Designing a nanobody against a streptococcal protein

The target was the large polyvalent protein-associated domain-containing protein from Streptococcus, possibly a single domain of it: MNTFKKDIIQHYPKNDSFLYRLLSRMQYDCNYYLGNGERCEKYLWGETVELHLAYMELLWDNFSSTEKPEWLTKEELEDYKRKMILK

The starting nanobody, numbered sequentially rather than by an antibody scheme, was: QVQLQESGGGLVQPGGSLRLSCAASGRTSNILLASWFRQAPGKEREFVATAFVRPGFTFYADSVQGRFTVSRDNAKNTVYLQMNSLKPEDTAVYYCAIVVLVSVLRSEAYWGQGTQVTVSS

Here is the predicted structure of the unmutated complex.
């Protein structure tokens, strides 16, 4: 399980900012969902709240501690989970 | 539980093509991504290609870029790897793997048993 996730991160181009841009887009989608998007799942990159958040966590967890984006903390990710998943 | 079954491997001459299939059965409604890996004898397993849940989000190892294409048929829960312009260096056992959301915000990885691809004259 964890080995598979590490294999994905190890082989994706780390010098390319694509994974950071995707994660930034997914964070933007969360903010839109909670605000002007009025909780409409159709605007989420992940297509449902559950898939969207699971994907964000998968991507975030696979960055090493020194490579995690400074603009998205674990605390913020947990806050999205609380706000976007009712209860 | 998810079970994966690869097929389509075989013996092919250099320059030839093969299409690998990976059929997923069981609880597959929440697949996050599907990937292909390969392992040649005496070498470590290496990444080949990944298809994300969103169409058009695919990634390839440099060694196969432009020659291999990964695709998904979500209706059949099947992942394909089209391999063109095959080289002896592509000889390996090819494995498919998927990551599935198994509960709220918990994911699991499942691996197939592998299919042999041999490229030789």
């Amino acid at each position: 399980m964890n080995t598979f996730k590490k294999d994905i991160i190890q082989h994706y181009p780390k010098n390319d900012s694509f994974l950071y841009r995707l994660l930034s887009r997914m964070q933007y989608d969360c903010n839109y969902y909670l605000g002007n998007g009025e909780r409409c799942e159709k605007y989420l990159w992940g297509e449902t709240v559950e898939l969207h958040l699971a994907y964000m966590e998968l991507l975030w967890d696979n960055f090493s501690s020194t490579e995690k984006p400074e603009w998205l903390t674990k605390e913020e990710l947990e806050d999205y989970k609380r706000k976007m998943i009712l209860k | 539980q998810v079970q994966l079954q690869e097929s389509g491997g075989g013996l092919v001459q250099p320059g030839g093509s093969l299409r690998l299939s990976c059929a997923a059965s069981g609880r597959t409604s929440n697949i996050l991504l599907a990937s292909w890996f390969r392992q040649a004898p005496g070498k470590e397993r290496e990444f080949v290609a990944t298809a994300f849940v969103r169409p058009g989000f695919t990634f390839y190892a440099d060694s196969v870029q432009g020659r291999f294409t990964v695709s998904r048929d979500n209706a059949k829960n099947t992942v394909y790897l089209q391999m063109n312009s095959l080289k002896p260096e592509d000889t390996a056992v090819y494995y498919c793997a998927i990551v599935v959301l198994v509960s709220v915000l918990r994911s699991e990885a499942y691996w197939g048993q592998g299919t042999q691809v041999t490229v030789s004259s």

All structures and binding changes here were predicted by computer, and none was measured in the lab.

1. The first mutant carried F52L and R54L, and predicted binding was diminished. In the starting design, CDR2's Phe52 had nestled among the target's Tyr12, Leu22, Trp45 and Tyr55, while binder Arg54 lay against Trp45 and hydrogen-bonded to its backbone. Leucine offers neither a ring nor a side-chain hydrogen bond, but the mutant could not be placed reliably, so the cause remained uncertain.

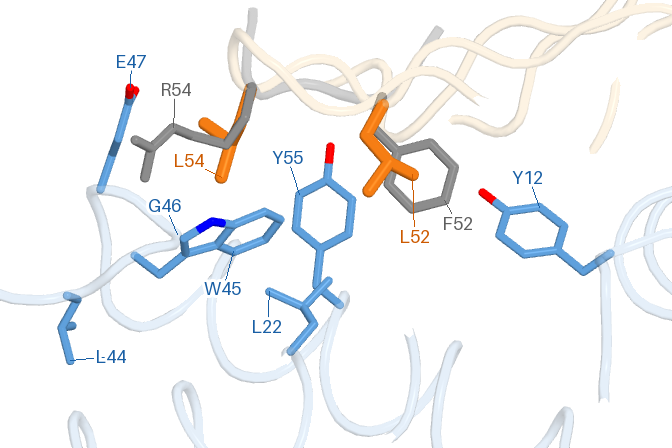
F52L and R54L near target Tyr12, Leu22, Trp45 and Tyr55, with old side chains gray, new ones orange and target residues blue. The close-ups each come from a single predicted structure, whose polar contacts are dashed; the description keeps to bonds found in a majority of the models.

2. The outcome of L32R with I98V was a predicted loss of binding. Leu32 in CDR1 had touched the target's Ala54 and Tyr55, with a backbone hydrogen bond to the latter, whereas Ile98 in CDR3 had no steady contact. A charged arginine may have suited that nonpolar patch poorly, though the model gave no trustworthy complex to check.

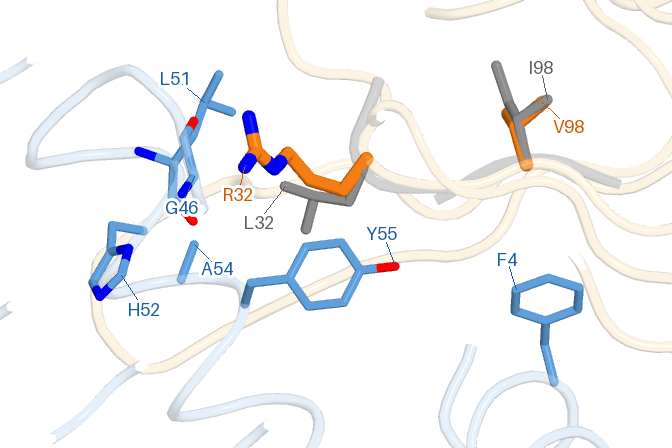
L32R and I98V laid onto the earlier design's pose, near target Leu51, Ala54 and Tyr55.

3. The binder was altered by F59S, and its modelled grip stayed about as it was. Phe59 in CDR2 had reached the target's Tyr12 and Phe18. Serine kept only Tyr12, while binder Val99 picked up target Lys5. The phenyl ring apparently contributed little in this setting, and the starting design remained the baseline.

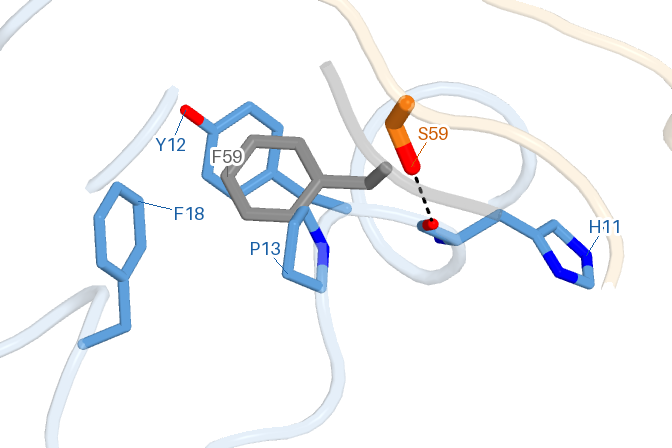
F59S beside target Tyr12 and Phe18.

4. The binder bearing S107Y and A109G, both in CDR3, was predicted to stick better than the baseline. Ser107 had hydrogen-bonded to target Lys5. Tyrosine instead rested against target Leu58 and hydrogen-bonded to Asp61, plausibly because it combines a broad ring with a polar tip. Glycine gave up most of Ala109's contact with target Phe4. Their separate shares were unknown, and both were carried forward.

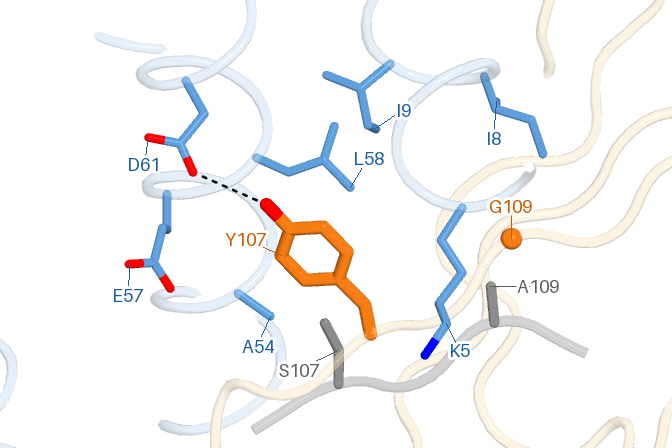
S107Y and A109G with target Lys5, Leu58 and Asp61.

5. What A97I and L105E did, basically, was reduce predicted binding. In CDR3, Leu105 had sat against the target's Leu53, Ala54, Lys81 and Ile85. Glutamate lost those contacts and brought its negative charge near target Glu78, a likely source of repulsion. Ile97 only brushed target Phe4, where alanine had made no steady contact.

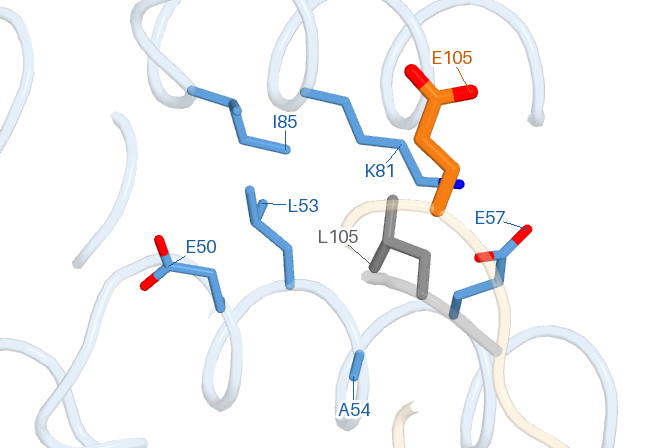
L105E near target Leu53, Ala54, Lys81 and Ile85.

6. This mutant combined F52L with F57W in CDR2, and computed binding was preserved. Leu52 retained the target's Phe18, Trp45 and Tyr55 but lost Leu22. Binder Phe57 had touched only Trp45, and the larger tryptophan added Phe18 and Leu22. One ring may have made up for the loss of the other. The baseline did not change.

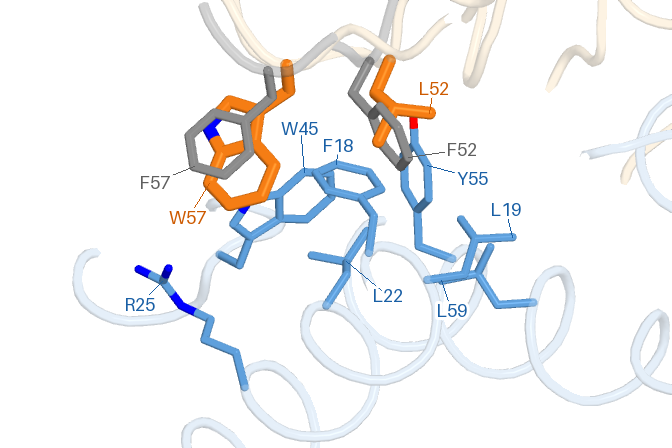
F52L and F57W among target Phe18, Leu22, Trp45 and Tyr55.

7. The outcome of F52V with Y110M was weaker predicted binding. Valine reached only target Tyr55, giving up Phe52's contacts with Phe18, Leu22 and Trp45. Met110 in CDR3 grazed target Phe4, where tyrosine had made no lasting contact. Valine was probably too short for the hydrophobic cluster, and this time no enlarged neighbour could compensate.

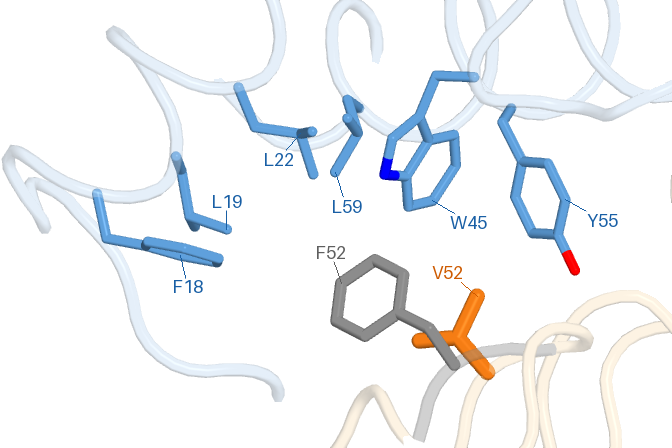
F52V facing target Phe18, Leu22, Trp45 and Tyr55.

8. The binder was altered by L33I and R54N, which loosened its predicted grip. In CDR1, residue 33 switched from target Leu58 to Phe4. Asn54 still touched target Trp45 but lacked arginine's hydrogen bond to its backbone. Removing the positive charge near target Arg25 might have helped, but any benefit was apparently outweighed.

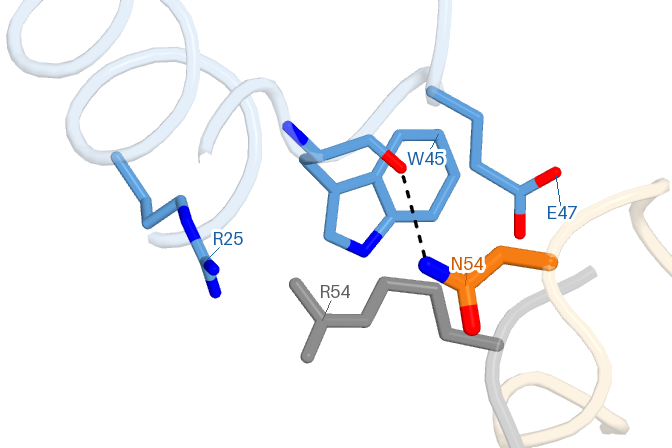
R54N near target Arg25, Trp45 and Glu47.

9. The binder bearing S35P and F52L was expected to stick worse than the baseline. Ser35 in CDR1 had only skimmed target Tyr12, Phe52 had filled the cluster around target Trp45, and the mutant found no dependable binding position. Proline may have disturbed the nanobody's strand. However, F52L had been tolerated only alongside F57W, so either replacement could have been responsible.

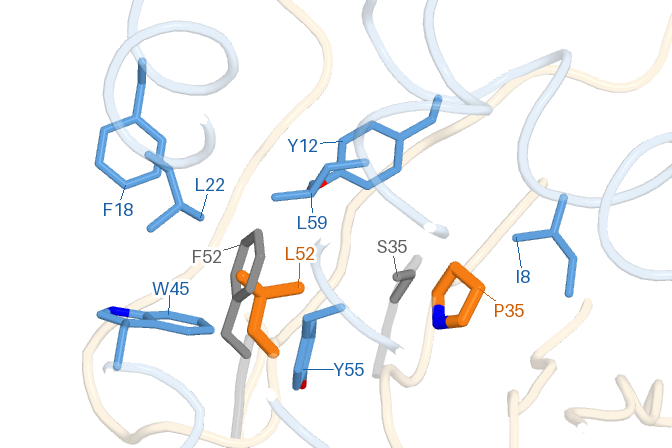
F52L and S35P with target Tyr12, Phe18, Trp45 and Tyr55.

10. Together, Y107V and G109A lowered computed binding. Valine touched target Lys5 but lost tyrosine's contact with Leu58 and its hydrogen bond to Asp61. Ala109 met target Phe4 and Lys5, and framework Arg45 gained a salt bridge to target Asp7. These additions apparently could not replace what Tyr107 and Gly109 had provided.

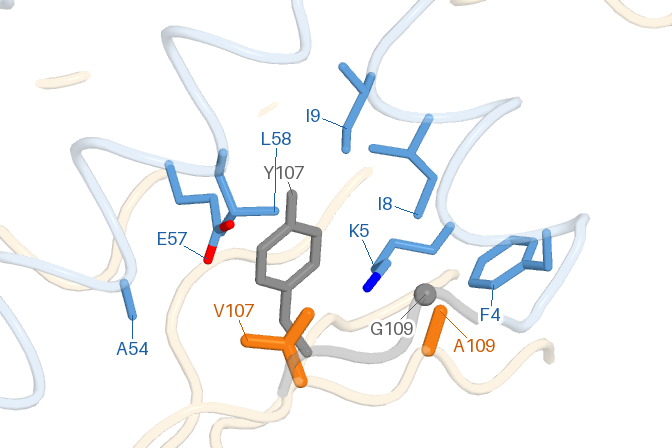
Y107V and G109A near target Phe4, Lys5 and Leu58.

11. The mutant with P55K and V99I showed enhanced predicted binding. Pro55 in CDR2 had made no steady contact. Lysine lay along the target's Trp45 and Tyr55, hydrogen-bonded to the Trp45 backbone and formed a salt bridge with Glu47, a natural fit for a long chain with a positive tip. In CDR3, Ile99 firmed up valine's faint contacts with target Ile8 and Leu58. Binder Arg54 also settled against target Leu51 and Tyr55, no longer near Arg25. Both replacements joined the baseline, with the credit undivided.

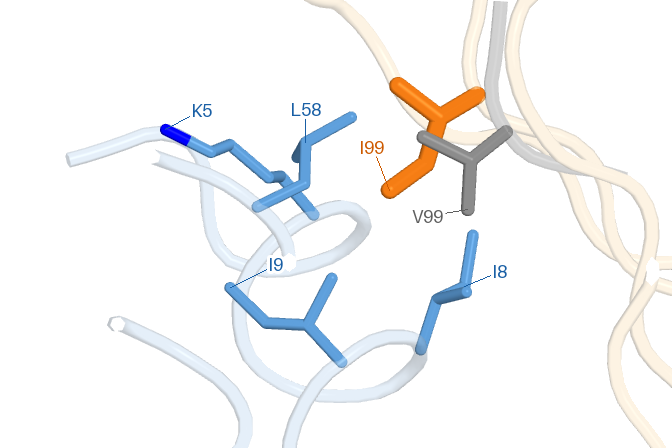
V99I beside target Lys5, Ile8, Ile9 and Leu58.

12. The outcome of S103T was a drop in predicted binding. Serine and threonine alike barely reached target Glu50 from this CDR3 position, so the contacts did not explain the result.

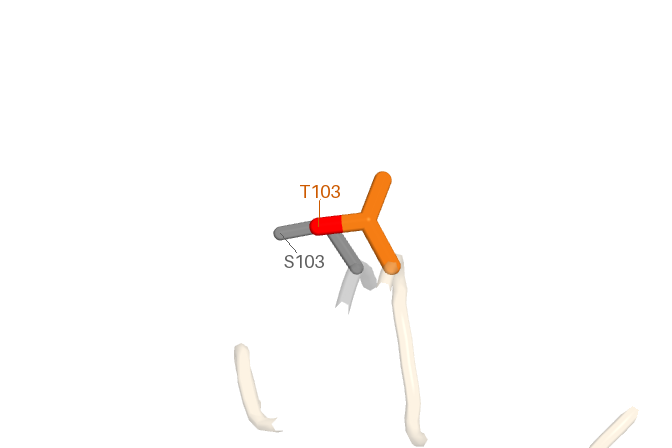
S103T, with no target residue close enough to be drawn.

13. The binder was altered by K55S and G109A, and its modelled grip loosened greatly. Ser55 still touched target Trp45 but lost the hydrogen bond, the Tyr55 contact and the Glu47 salt bridge, although binder Arg54 took over that charge pairing. Ala109 grazed target Thr3 instead of the stretch from Asn2 to Ile8. Losing lysine's reach was a plausible cause, but G109A had now appeared in two weaker mutants and could have contributed.

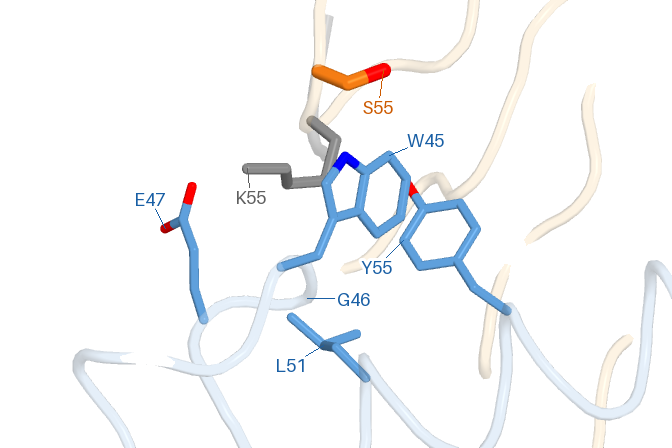
K55S near target Trp45, Glu47 and Tyr55.

14. The binder bearing F59W was predicted to stick better than the baseline. By now Phe59 rested against target Leu19, and tryptophan kept that contact while adding Pro13. Since serine had made little difference here earlier, the gain probably came from the larger ring reaching surface that phenylalanine missed. This lone replacement was carried forward.

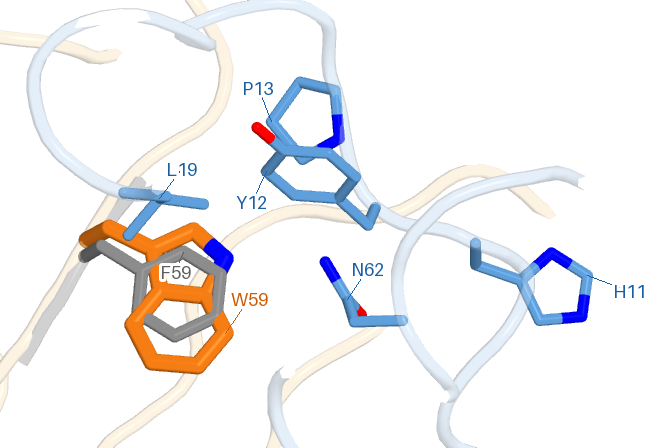
F59W with target Pro13 and Leu19.

15. What W59F and Y107V did was sharply reduce predicted binding. Phe59 kept target Leu19 but traded Pro13 for Tyr12. In this baseline, Tyr107 had touched the target's Lys5 and Ala54 and hydrogen-bonded to Glu57, and valine retained only Lys5. Binder Val53 also lost its backbone hydrogen bond to target Tyr55. Undoing F59W presumably explained part of the fall, and shrinking residue 107 likely added to it.

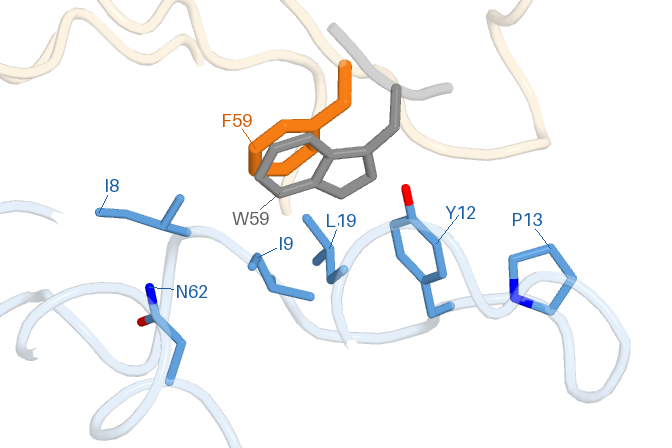
W59F near target Tyr12, Pro13 and Leu19.

16. With F57M and L105I, the mutant's computed binding was diminished. Phe57 had spanned the target's Phe18, Leu19, Leu22 and Trp45, while methionine missed both leucines. Ile105 kept all of Leu105's partners and added target Glu50. That pointed toward the missing ring at 57, although isoleucine's different branching could also have mattered.

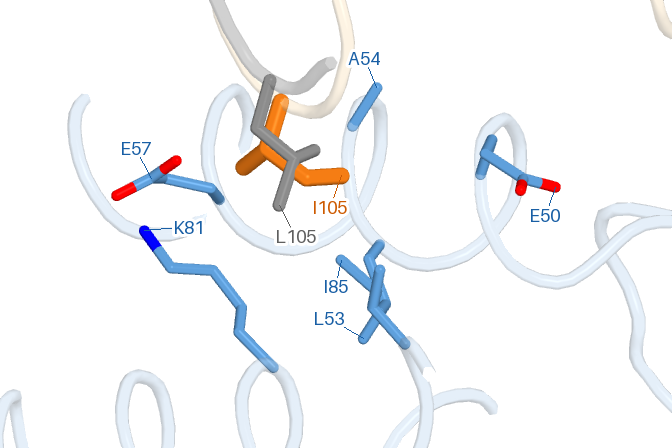
L105I among target Glu50, Leu53, Ala54, Lys81 and Ile85.

17. The outcome of G109M with Y110W was a large predicted loss of binding. Gly109 had lightly brushed target Phe4 and Ile8, and Tyr110 had brushed Ile8. Neither new side chain made steady contact. Such small losses hardly explained the fall, so the added bulk may have changed how CDR3 sat.

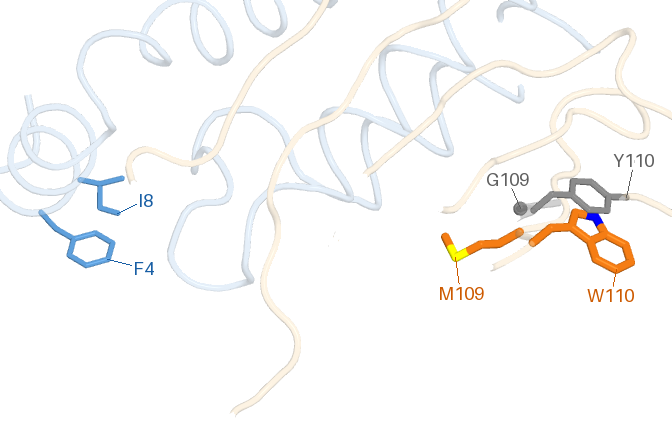
G109M and Y110W near target Phe4 and Ile8.

The best design was mutant 14, which carried P55K, F59W, V99I, S107Y and A109G. It had a confidently modelled interface and was predicted to bind far better than the start: QVQLQESGGGLVQPGGSLRLSCAASGRTSNILLASWFRQAPGKEREFVATAFVRKGFTWYADSVQGRFTVSRDNAKNTVYLQMNSLKPEDTAVYYCAIIVLVSVLRYEGYWGQGTQVTVSS

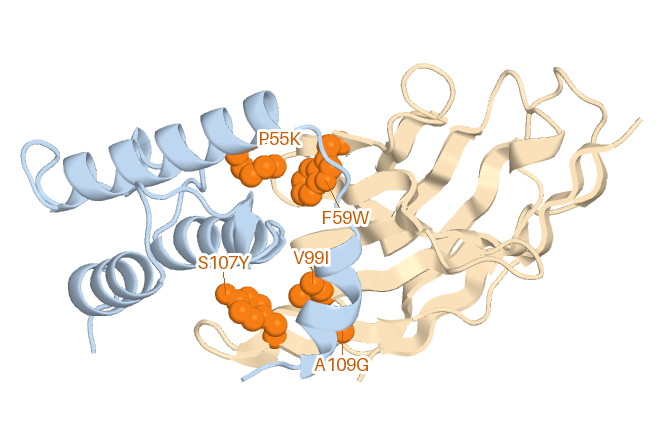
The whole final complex, with the target pale blue, the binder pale orange and side chains that differ from the start shown as orange spheres.

For this target, the predictions favored large hydrophobic side chains in CDR2. Binder Phe52 and Phe57 covered the target's cluster around Phe18, Leu22, Trp45 and Tyr55, and Trp59 reached target Pro13 and Leu19. Long, positive side chains suited the edge of that patch, with binder Lys55 pairing with target Glu47 and Arg54 lying against Leu51 and Tyr55. Binder Leu32, Val53 and Arg54 all made backbone hydrogen bonds with target Tyr55.

In CDR3, the predictions favored isoleucine at 99 against target Ile8 and Ile9, leucine at 105 against target Leu53 and Ile85, tyrosine at 107 within reach of target Glu57 or Asp61, and glycine at 109. They argued against charge at binder positions 32 and 105, proline at 35, threonine at 103, added bulk at 109 and 110, and shorter side chains at 54, 55 and 107. Losing the ring at 57 was also disfavored, as was shrinking 52 without a larger neighbour. Most replacements were tested in pairs, so the evidence for individual positions was clearest for Trp59 and Ser103.